An isoleucine on a helix near the target's N terminus stands out in this site, a nonpolar side chain among many charged ones. The target is the UPF0122 protein KQ51_00102 from an unclassified Candidatus Izimaplasma, and the binder is a nanobody, numbered sequentially along its chain.

Target sequence: MNILEKSIELISLYDLYQELLTDKQKSYFESYYYDDYSLQEISDNNNVSRNAVHDLLKRTAKKLNDLESALHLKEENKKRQIIISKIRDINDNEDITNLINELEKVE

Starting nanobody: QVQLQESGGGLVQAGGSLRLSCAGSGRIASLYTLAWFRQAPGKEREFVSSILISNGRTVYRDSVKGRFTIARDNAANAVYLQMNSLKPEDTAVYYCAADYASDDDFYWGQGTQVTVSS

Backbone model:
């Protein structure tokens, strides 16, 4: 898994778990992964050392992975999506289609 | 084996619009995450936008918010990136990347050139 693929994976975990992070963790994560700010730019903008930024981002990534390992929200979403896809493939009832659409909105 | 294919790139004047499309050999509904990246000459490939297919939640880099829209196109079995109010700094090769719900592997397109002239 290359660096960009790791970023996509971390962004997907962040979508699920961001409310369990501190405001500082969220701010640094978005600056780095959404906006491609360098560690130095984040360091300068927040008046902290580059190593402090690196350490916080590393701990944030670890926390996101630990949360997924304990709670499995992404894994369960993937399993649910597969079952829903199979139901859609055999379904031609509009009422059932509407219920499936509602089921997909449940996080 | 599975390949994604971008289309819709081209040359456009500043302030114009383009719609990029990303499609694959399978159903878009089978993807978990689809993301767009771009790479300008001499620069690193950078994140542009992503969509979580199951619930439609989207993420945008700050510099494209309000100008770009990522969305699923069920009729075309594709994900598109609508790019409005284009600027010369949007000039890049645009790539789509996605993972399927059924596996942990990522699949990449080969890229489409977008050139915005001033």
């Amino acid at each position: 898994m290359n660096i960009l693929e790791k970023s996509i994976e971390l962004i997907s975990l962040y979508d699920l778990y961001q409310e369990l992070l501190t405001d500082k963790q969220k701010s640094y994560f978005e600056s780095y992964y959404y906006d491609d700010y360098s560690l130095q730019e984040i360091s300068d903008n927040n008046n902290v050392s580059r190593n402090a930024v690196h350490d916080l981002l590393k701990r944030t990534a670890k926390k996101l992975n630990d949360l997924e390992s304990a709670l499995h929200l992404k894994e369960e979403n993937k399993k649910r999506q597969i079952i829903i896809s199979k139901i859609r493939d055999i379904n031609d009832n509009e009422d059932i289609t509407n219920l499936i659409n509602e089921l997909e909105k449940v996080e | 084996q599975v390949q994604l294919q971008e289309s819709g790139g081209g040359l456009v004047q500043a302030g114009g619009s383009l719609r990029l499309s990303c499609a694959g050999s399978g159903r878009i509904a089978s993807l978990y995450t689809l993301a767009w990246f771009r790479q300008a000459p001499g620069k690193e490939r950078e994140f542009v936008s992503s969509i979580l297919i199951s619930n439609g939640r989207t993420v945008y880099r700050d510099s494209v918010k309000g100008r770009f829209t990522i969305a699923r196109d069920n009729a075309a079995n594709a994900v598109y990136l609508q790019m409005n109010s284009l600027k010369p700094e949007d000039t890049a090769v645009y790539y789509c990347a996605a993972d399927y719900a059924s596996d942990d592997d990522f699949y990449w397109g080969q890229g489409t050139q977008v050139t915005v002239s001033s």

Every structure and outcome here is a computer prediction, and none has been measured.

That isoleucine, Ile8, starts out against the binder's Thr33, Ala35, Phe37 and Phe106. The nanobody's framework also covers target Leu4, Ile11 and Tyr34, while CDR1 and CDR3 reach a helix bearing target Lys74, Lys78 and Gln81. Each candidate is built on, and compared with, the best design so far, the incumbent.

The first candidate carries R27P in CDR1, which is predicted to be neutral. The binder's Arg27 forms a salt bridge with target Asp89, whereas proline makes no lasting contact. The bridge appears to be worth little, as is common for exposed charge pairs. The starting design remains the incumbent.

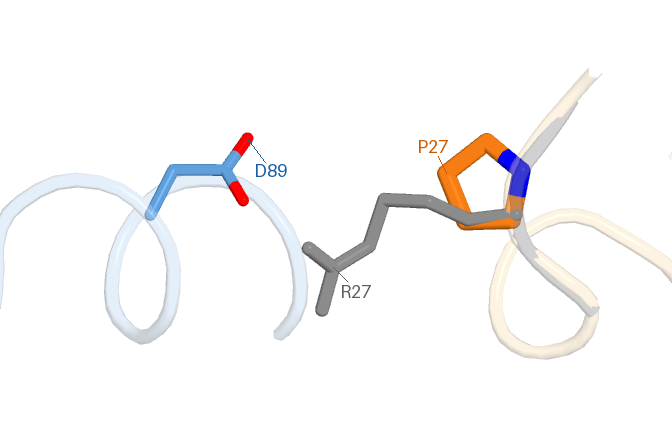
R27P near target Asp89, with the old side chain in gray, the new one in orange and target residues in blue. Only one of the repeated predictions is pictured each time, with dashes for its possible hydrogen bonds; the description keeps to bonds found in a majority of the models.

A29Y, also in CDR1, is expected to enhance affinity. Alanine offers only a backbone hydrogen bond to target Gln81. Tyrosine keeps it, adds another to target Ser85, lies against Ser85, Arg88 and Asp89, and hydrogen-bonds to Asp89. A broad ring with a polar tip probably suits this polar helix face, even though the binder's Arg72 now sits near the like-charged target Arg88. This candidate becomes the incumbent.

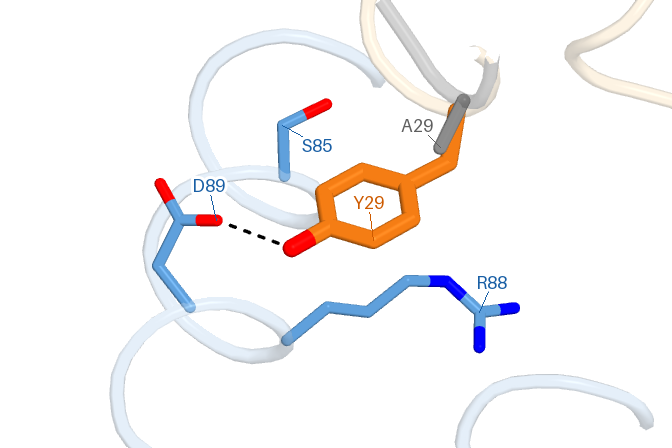
A29Y beside target Ser85, Arg88 and Asp89.

With S50L in CDR2 and F106R in CDR3, predicted affinity is far lower, and the model finds no reliable pose. The binder's Ser50 only grazes target Ile11, but Phe106 rests on target Met1, Glu5 and Ile8. A charge beside Ile8 may be costly, or leucine may crowd the space serine occupies. Neither replacement is kept.

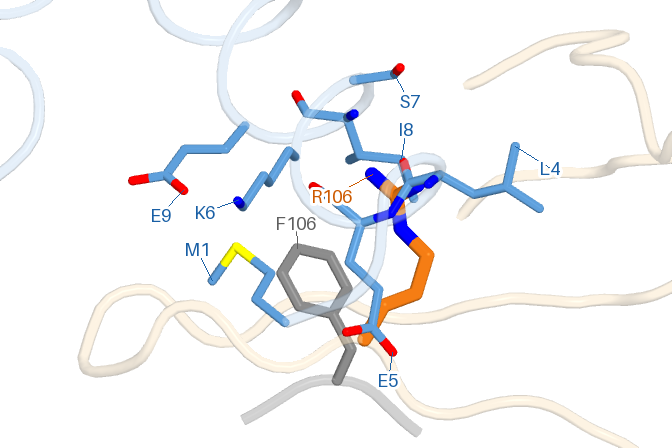
F106R, laid onto the earlier design's pose, with target Met1 and Leu4 through Glu9.

Pairing N55S in CDR2 with F106Y raises predicted affinity. Serine, like asparagine, only brushes target Glu104 and Glu107, and it gives up a marginal contact with target Asp15. Tyrosine covers target Met1, Glu5 and Ile8 just as phenylalanine does. These contacts do not explain the gain or assign it to either replacement. Both pass into the new incumbent.

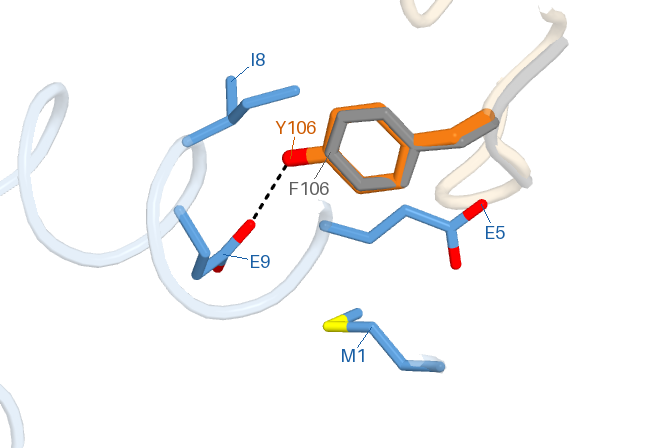
F106Y against target Met1, Glu5, Ile8 and Glu9.

Y29K and Y32S together, both in CDR1, send computed binding sharply down, leaving no trustworthy pose. The binder gives up Tyr29's ring on target Ser85, Arg88 and Asp89, and Tyr32's on target Lys74 and Lys78. Serine is probably too small to cover the lysines' long side chains, and the new lysine could be repelled by target Arg88. The incumbent stands.

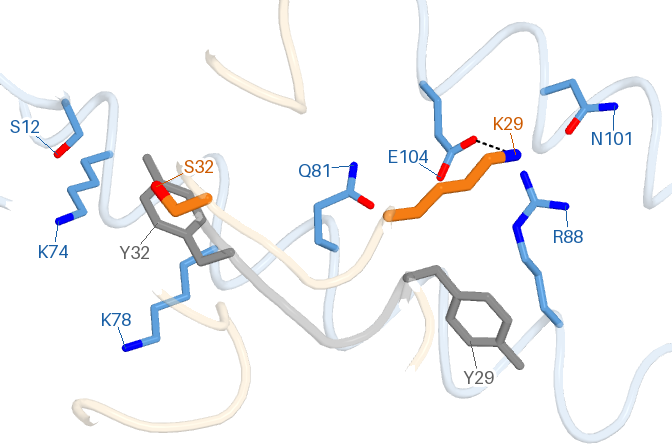
Y29K and Y32S, with target residues including Lys74, Lys78, Gln81 and Arg88.

The CDR3 replacements Y100K and D104E leave predicted affinity about where it is. Binder position 100 hardly reaches target Lys78 as either tyrosine or lysine. The binder's Asp104 forms a salt bridge with Lys78 that the longer glutamate does not keep, apparently at little cost. Neither is adopted.

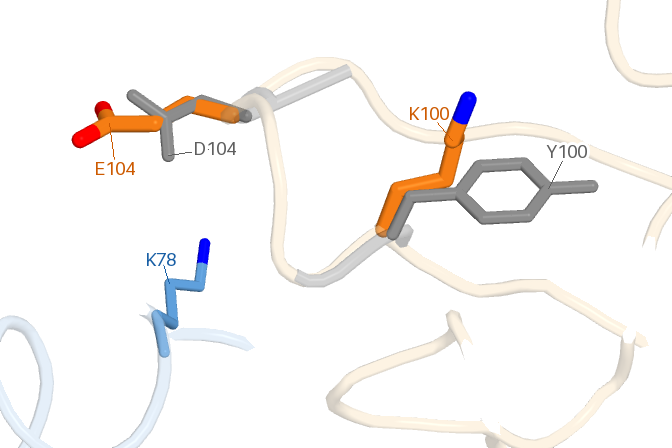
Y100K and D104E near target Lys78.

When T33I in CDR1 is combined with D99E in CDR3, the modelled interface improves. Isoleucine keeps threonine's contact with target Ile8 and extends to Ser12. Glutamate forms salt bridges with both target Lys74 and Lys78, where aspartate reaches only Lys78. Elsewhere, the binder's Tyr106 gains a hydrogen bond to the backbone of target Glu9, and its Ser102 leaves target Ile82. Added nonpolar surface and a longer acid are both plausible causes, and the pair is carried forward as the incumbent.

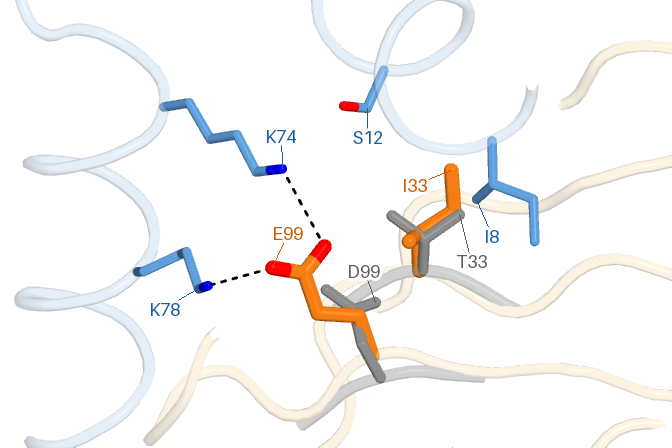
T33I and D99E with target Ile8, Ser12, Lys74 and Lys78.

S54G in CDR2 with D103S in CDR3 is predicted to be neutral. The binder's Ser54 lies against target Gln81 and Glu104 and hydrogen-bonds to Glu107, and glycine loses most of this without evident penalty. Binder position 103 bonds to target Lys78 through its backbone, which serine does as well as aspartate. The incumbent is unchanged.

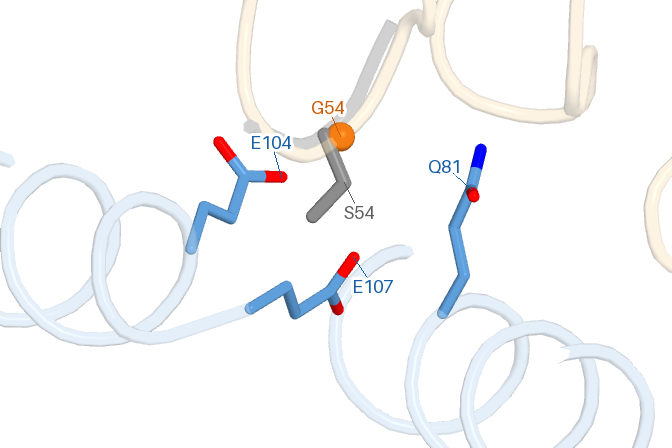
S54G near target Gln81, Glu104 and Glu107.

Two CDR3 replacements, E99Y and D103Y, are expected to reduce affinity greatly, and no dependable pose emerges. They remove the acid that bridges target Lys74 and Lys78 and put two bulky rings into the loop. Since serine is tolerated at binder position 103, the lost charge at 99 or simple crowding seems likelier than the lost charge at 103. Both are dropped.

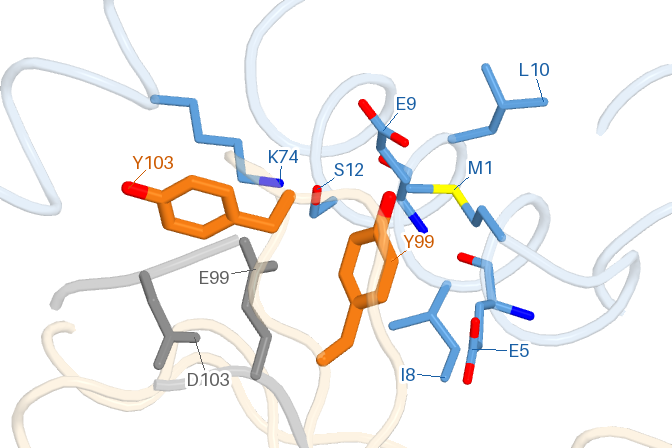
E99Y and D103Y, laid onto the earlier design's pose, with target residues including Glu5, Ile8, Glu9 and Lys74.

The modelled interface deteriorates badly under I33T with Y106S. Threonine still meets target Ile8 but no longer Ser12. Serine scarcely reaches Ile8, and forfeits tyrosine's contact with target Glu5 and its hydrogen bond to the Glu9 backbone. Farther off, the binder's Tyr29 loses part of its hold on target Ser85 and Asp89, though Glu99 and Ala101 gain packing on target Lys78 and Ile82, respectively. Thinning the cover over Ile8 from two sides is a likely cause, and the incumbent stays.

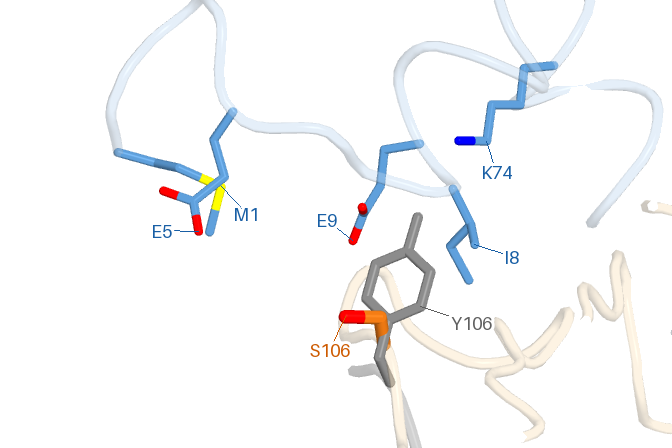
Y106S with target Met1, Glu5, Ile8, Glu9 and Lys74.

D104E on its own makes no clear difference to computed binding. Again the glutamate falls away from target Lys78, which suggests that this salt bridge is dispensable, perhaps because the binder's Glu99 also pairs with that lysine. The incumbent keeps Asp104.

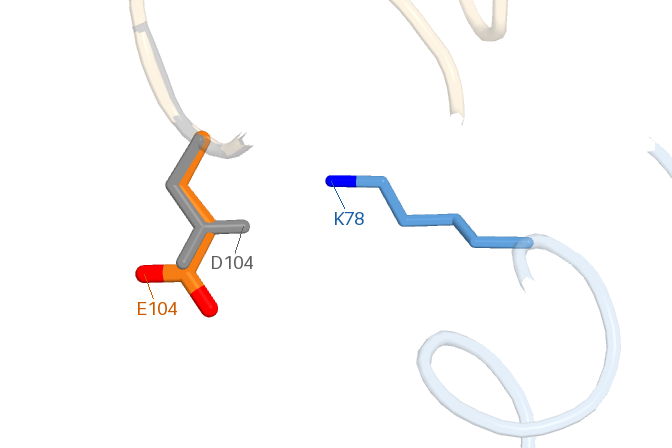
D104E beside target Lys78.

For Y32L with Y106K, predicted affinity is much lower. Leucine still lies on target Lys74 and Lys78. The new lysine retains contact with target Glu5 and Ile8 and trades the hydrogen bond to Glu9's backbone for a salt bridge with its side chain, but it also comes close to the positive target Lys74. The binder's Leu31, Ala35 and Trp108 lose contacts with target Gln81, Ile8 and Glu5, respectively. Flexible chains may seat the binder less well than rings do, even with a new charge pair. The candidate is set aside.

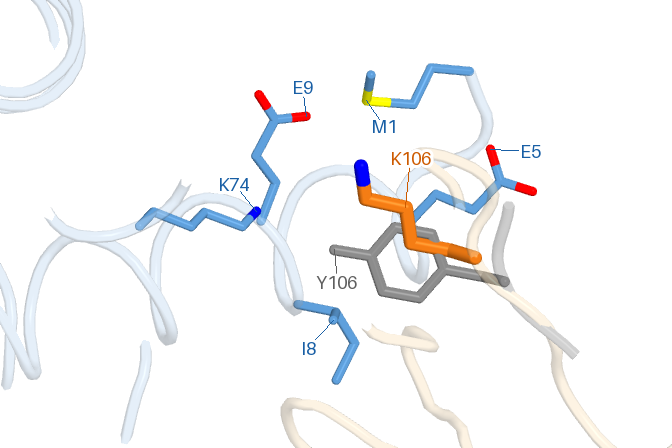
Y106K among target Met1, Glu5, Ile8, Glu9 and Lys74.

S30D in CDR1 with V59L in CDR2 is predicted to be deleterious. Aspartate turns serine's glancing contact with target Ser85 into a hydrogen bond, and leucine sits on target Tyr34 as valine does. However, the binder's Tyr29 loses its backbone bond to Ser85 and its packing on target Asp89, and the binder's Asp62 presses on the like-charged target Asp35. These shifts may outweigh the new bond. Neither replacement is retained.

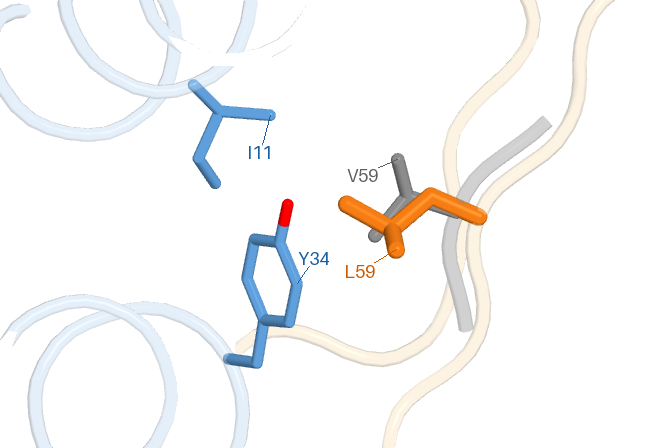
V59L beside target Ile11 and Tyr34.

Computed binding goes down steeply with Y32G and Y106W. Glycine abandons target Lys74 and Lys78. Tryptophan still covers target Glu5 and Ile8 but lacks the hydrogen bond to Glu9's backbone. Nearby, the binder's Ile33 leaves target Ser12 and its Phe47 shifts from target Ile11 to Ile8. The missing ring at 32, the larger ring at 106 or both could be responsible, and the incumbent holds.

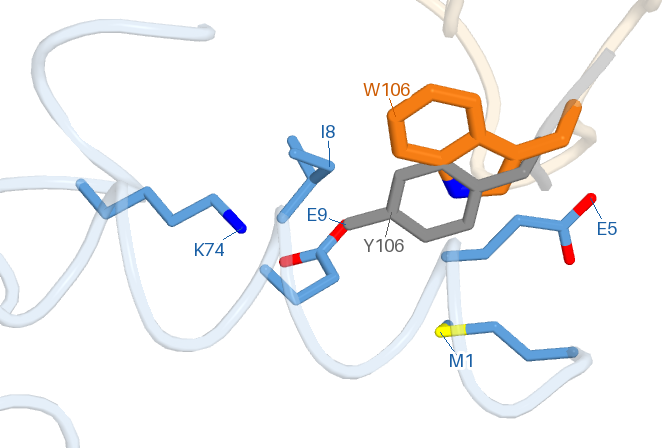
Y106W with target Met1, Glu5, Ile8, Glu9 and Lys74.

S30N alone leaves the modelled interface about as good as before. Asparagine gains a hydrogen bond to target Ser85, and the binder's Ser54 gains one to target Glu104, while Tyr29 stops packing on target Asp89. The changes may cancel, or the new bonds may merely replace bonds to water. The incumbent keeps Ser30.

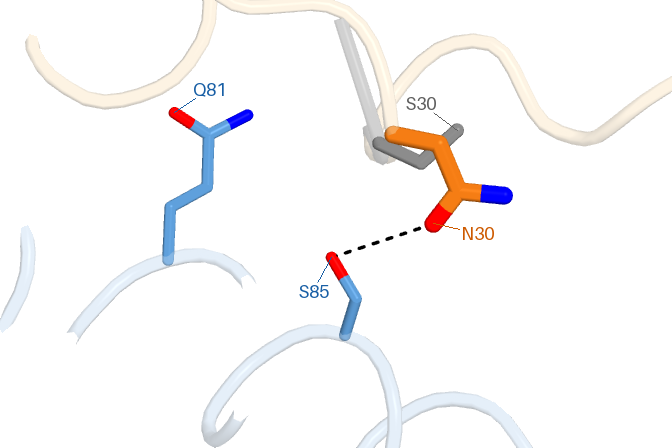
S30N near target Gln81 and Ser85.

Y29N with S30G lowers predicted affinity. Asparagine keeps the backbone bond to target Gln81 and touches Arg88, but loses tyrosine's contacts with target Ser85 and Asp89. Glycine, like serine, makes little contact, and the binder's Leu31 loses its backbone bond to Gln81. The result fits the value of a ring at position 29, although glycine may also loosen the loop. The pair is not kept.

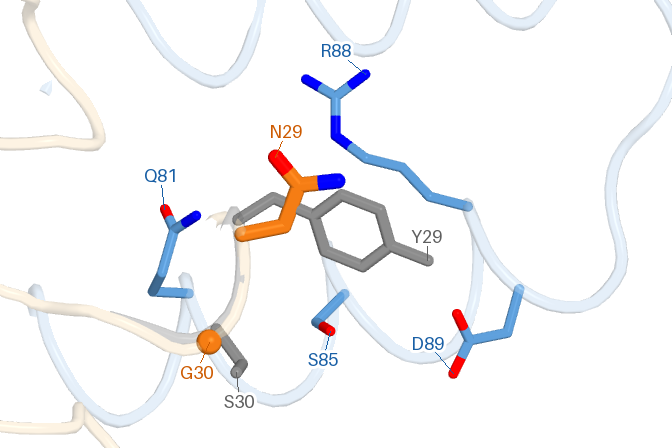
Y29N and S30G with target Gln81, Ser85, Arg88 and Asp89.

L52V and S54G, both in CDR2, are expected to have little effect on affinity. Valine rests on target Asp15 as leucine does, glycine again gives up the hydrogen bond to target Glu107, and the binder's Tyr32 picks up contact with target Asn77. This part of the loop seems to tolerate smaller side chains. The incumbent remains.

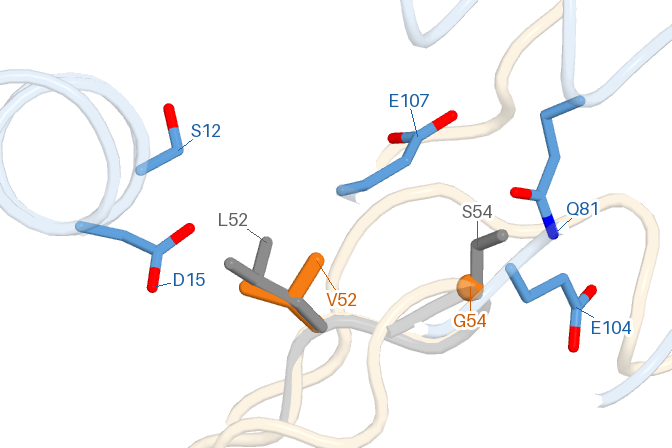
L52V and S54G with target Ser12, Asp15, Gln81, Glu104 and Glu107.

The best design overall carries A29Y, T33I, N55S, D99E and F106Y. Its predicted affinity is far higher than that of the starting nanobody, and its interface is modelled with confidence.

Final nanobody: QVQLQESGGGLVQAGGSLRLSCAGSGRIYSLYILAWFRQAPGKEREFVSSILISSGRTVYRDSVKGRFTIARDNAANAVYLQMNSLKPEDTAVYYCAAEYASDDDYYWGQGTQVTVSS

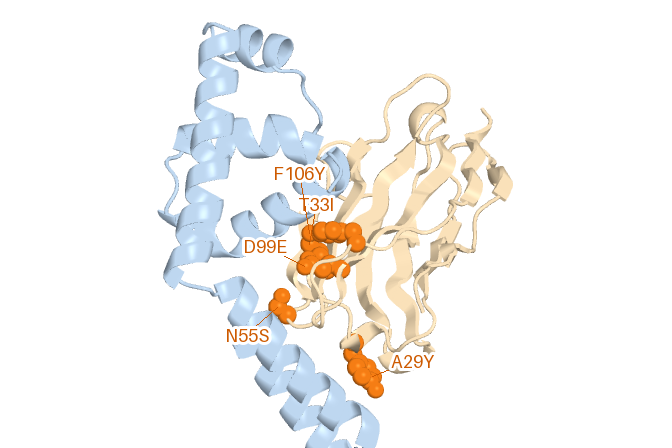
The final complex, with the target in pale blue, the binder in pale orange and the side chains that differ from the start as orange spheres.

The predictions favor a binder that covers target Ile8 with nonpolar surface and lays tyrosines along the helix running from target Lys74 to Asp89. Tyr29, against target Ser85, Arg88 and Asp89, has the clearest support, since it is the only gain from a lone replacement. The favored set also has Ile33 and Tyr106 over target Ile8, and Tyr32 and Glu99 at target Lys74 and Lys78, although these are only ever changed alongside another position. The framework's Phe37, Phe47 and Trp108 supply further packing on target Leu4, Ile8, Ile11 and Tyr34, but are untested.

Binder positions 27, 52, 54, 100 and 104 look permissive, as do serine at 103 and asparagine at 30, and gaining or losing a peripheral polar contact often changes little. The predictions argue against giving up the tyrosine at 29 or 32, placing a small, positive or oversized side chain at 106, and crowding the acidic stretch of CDR3 with rings, though each warning rests on paired replacements.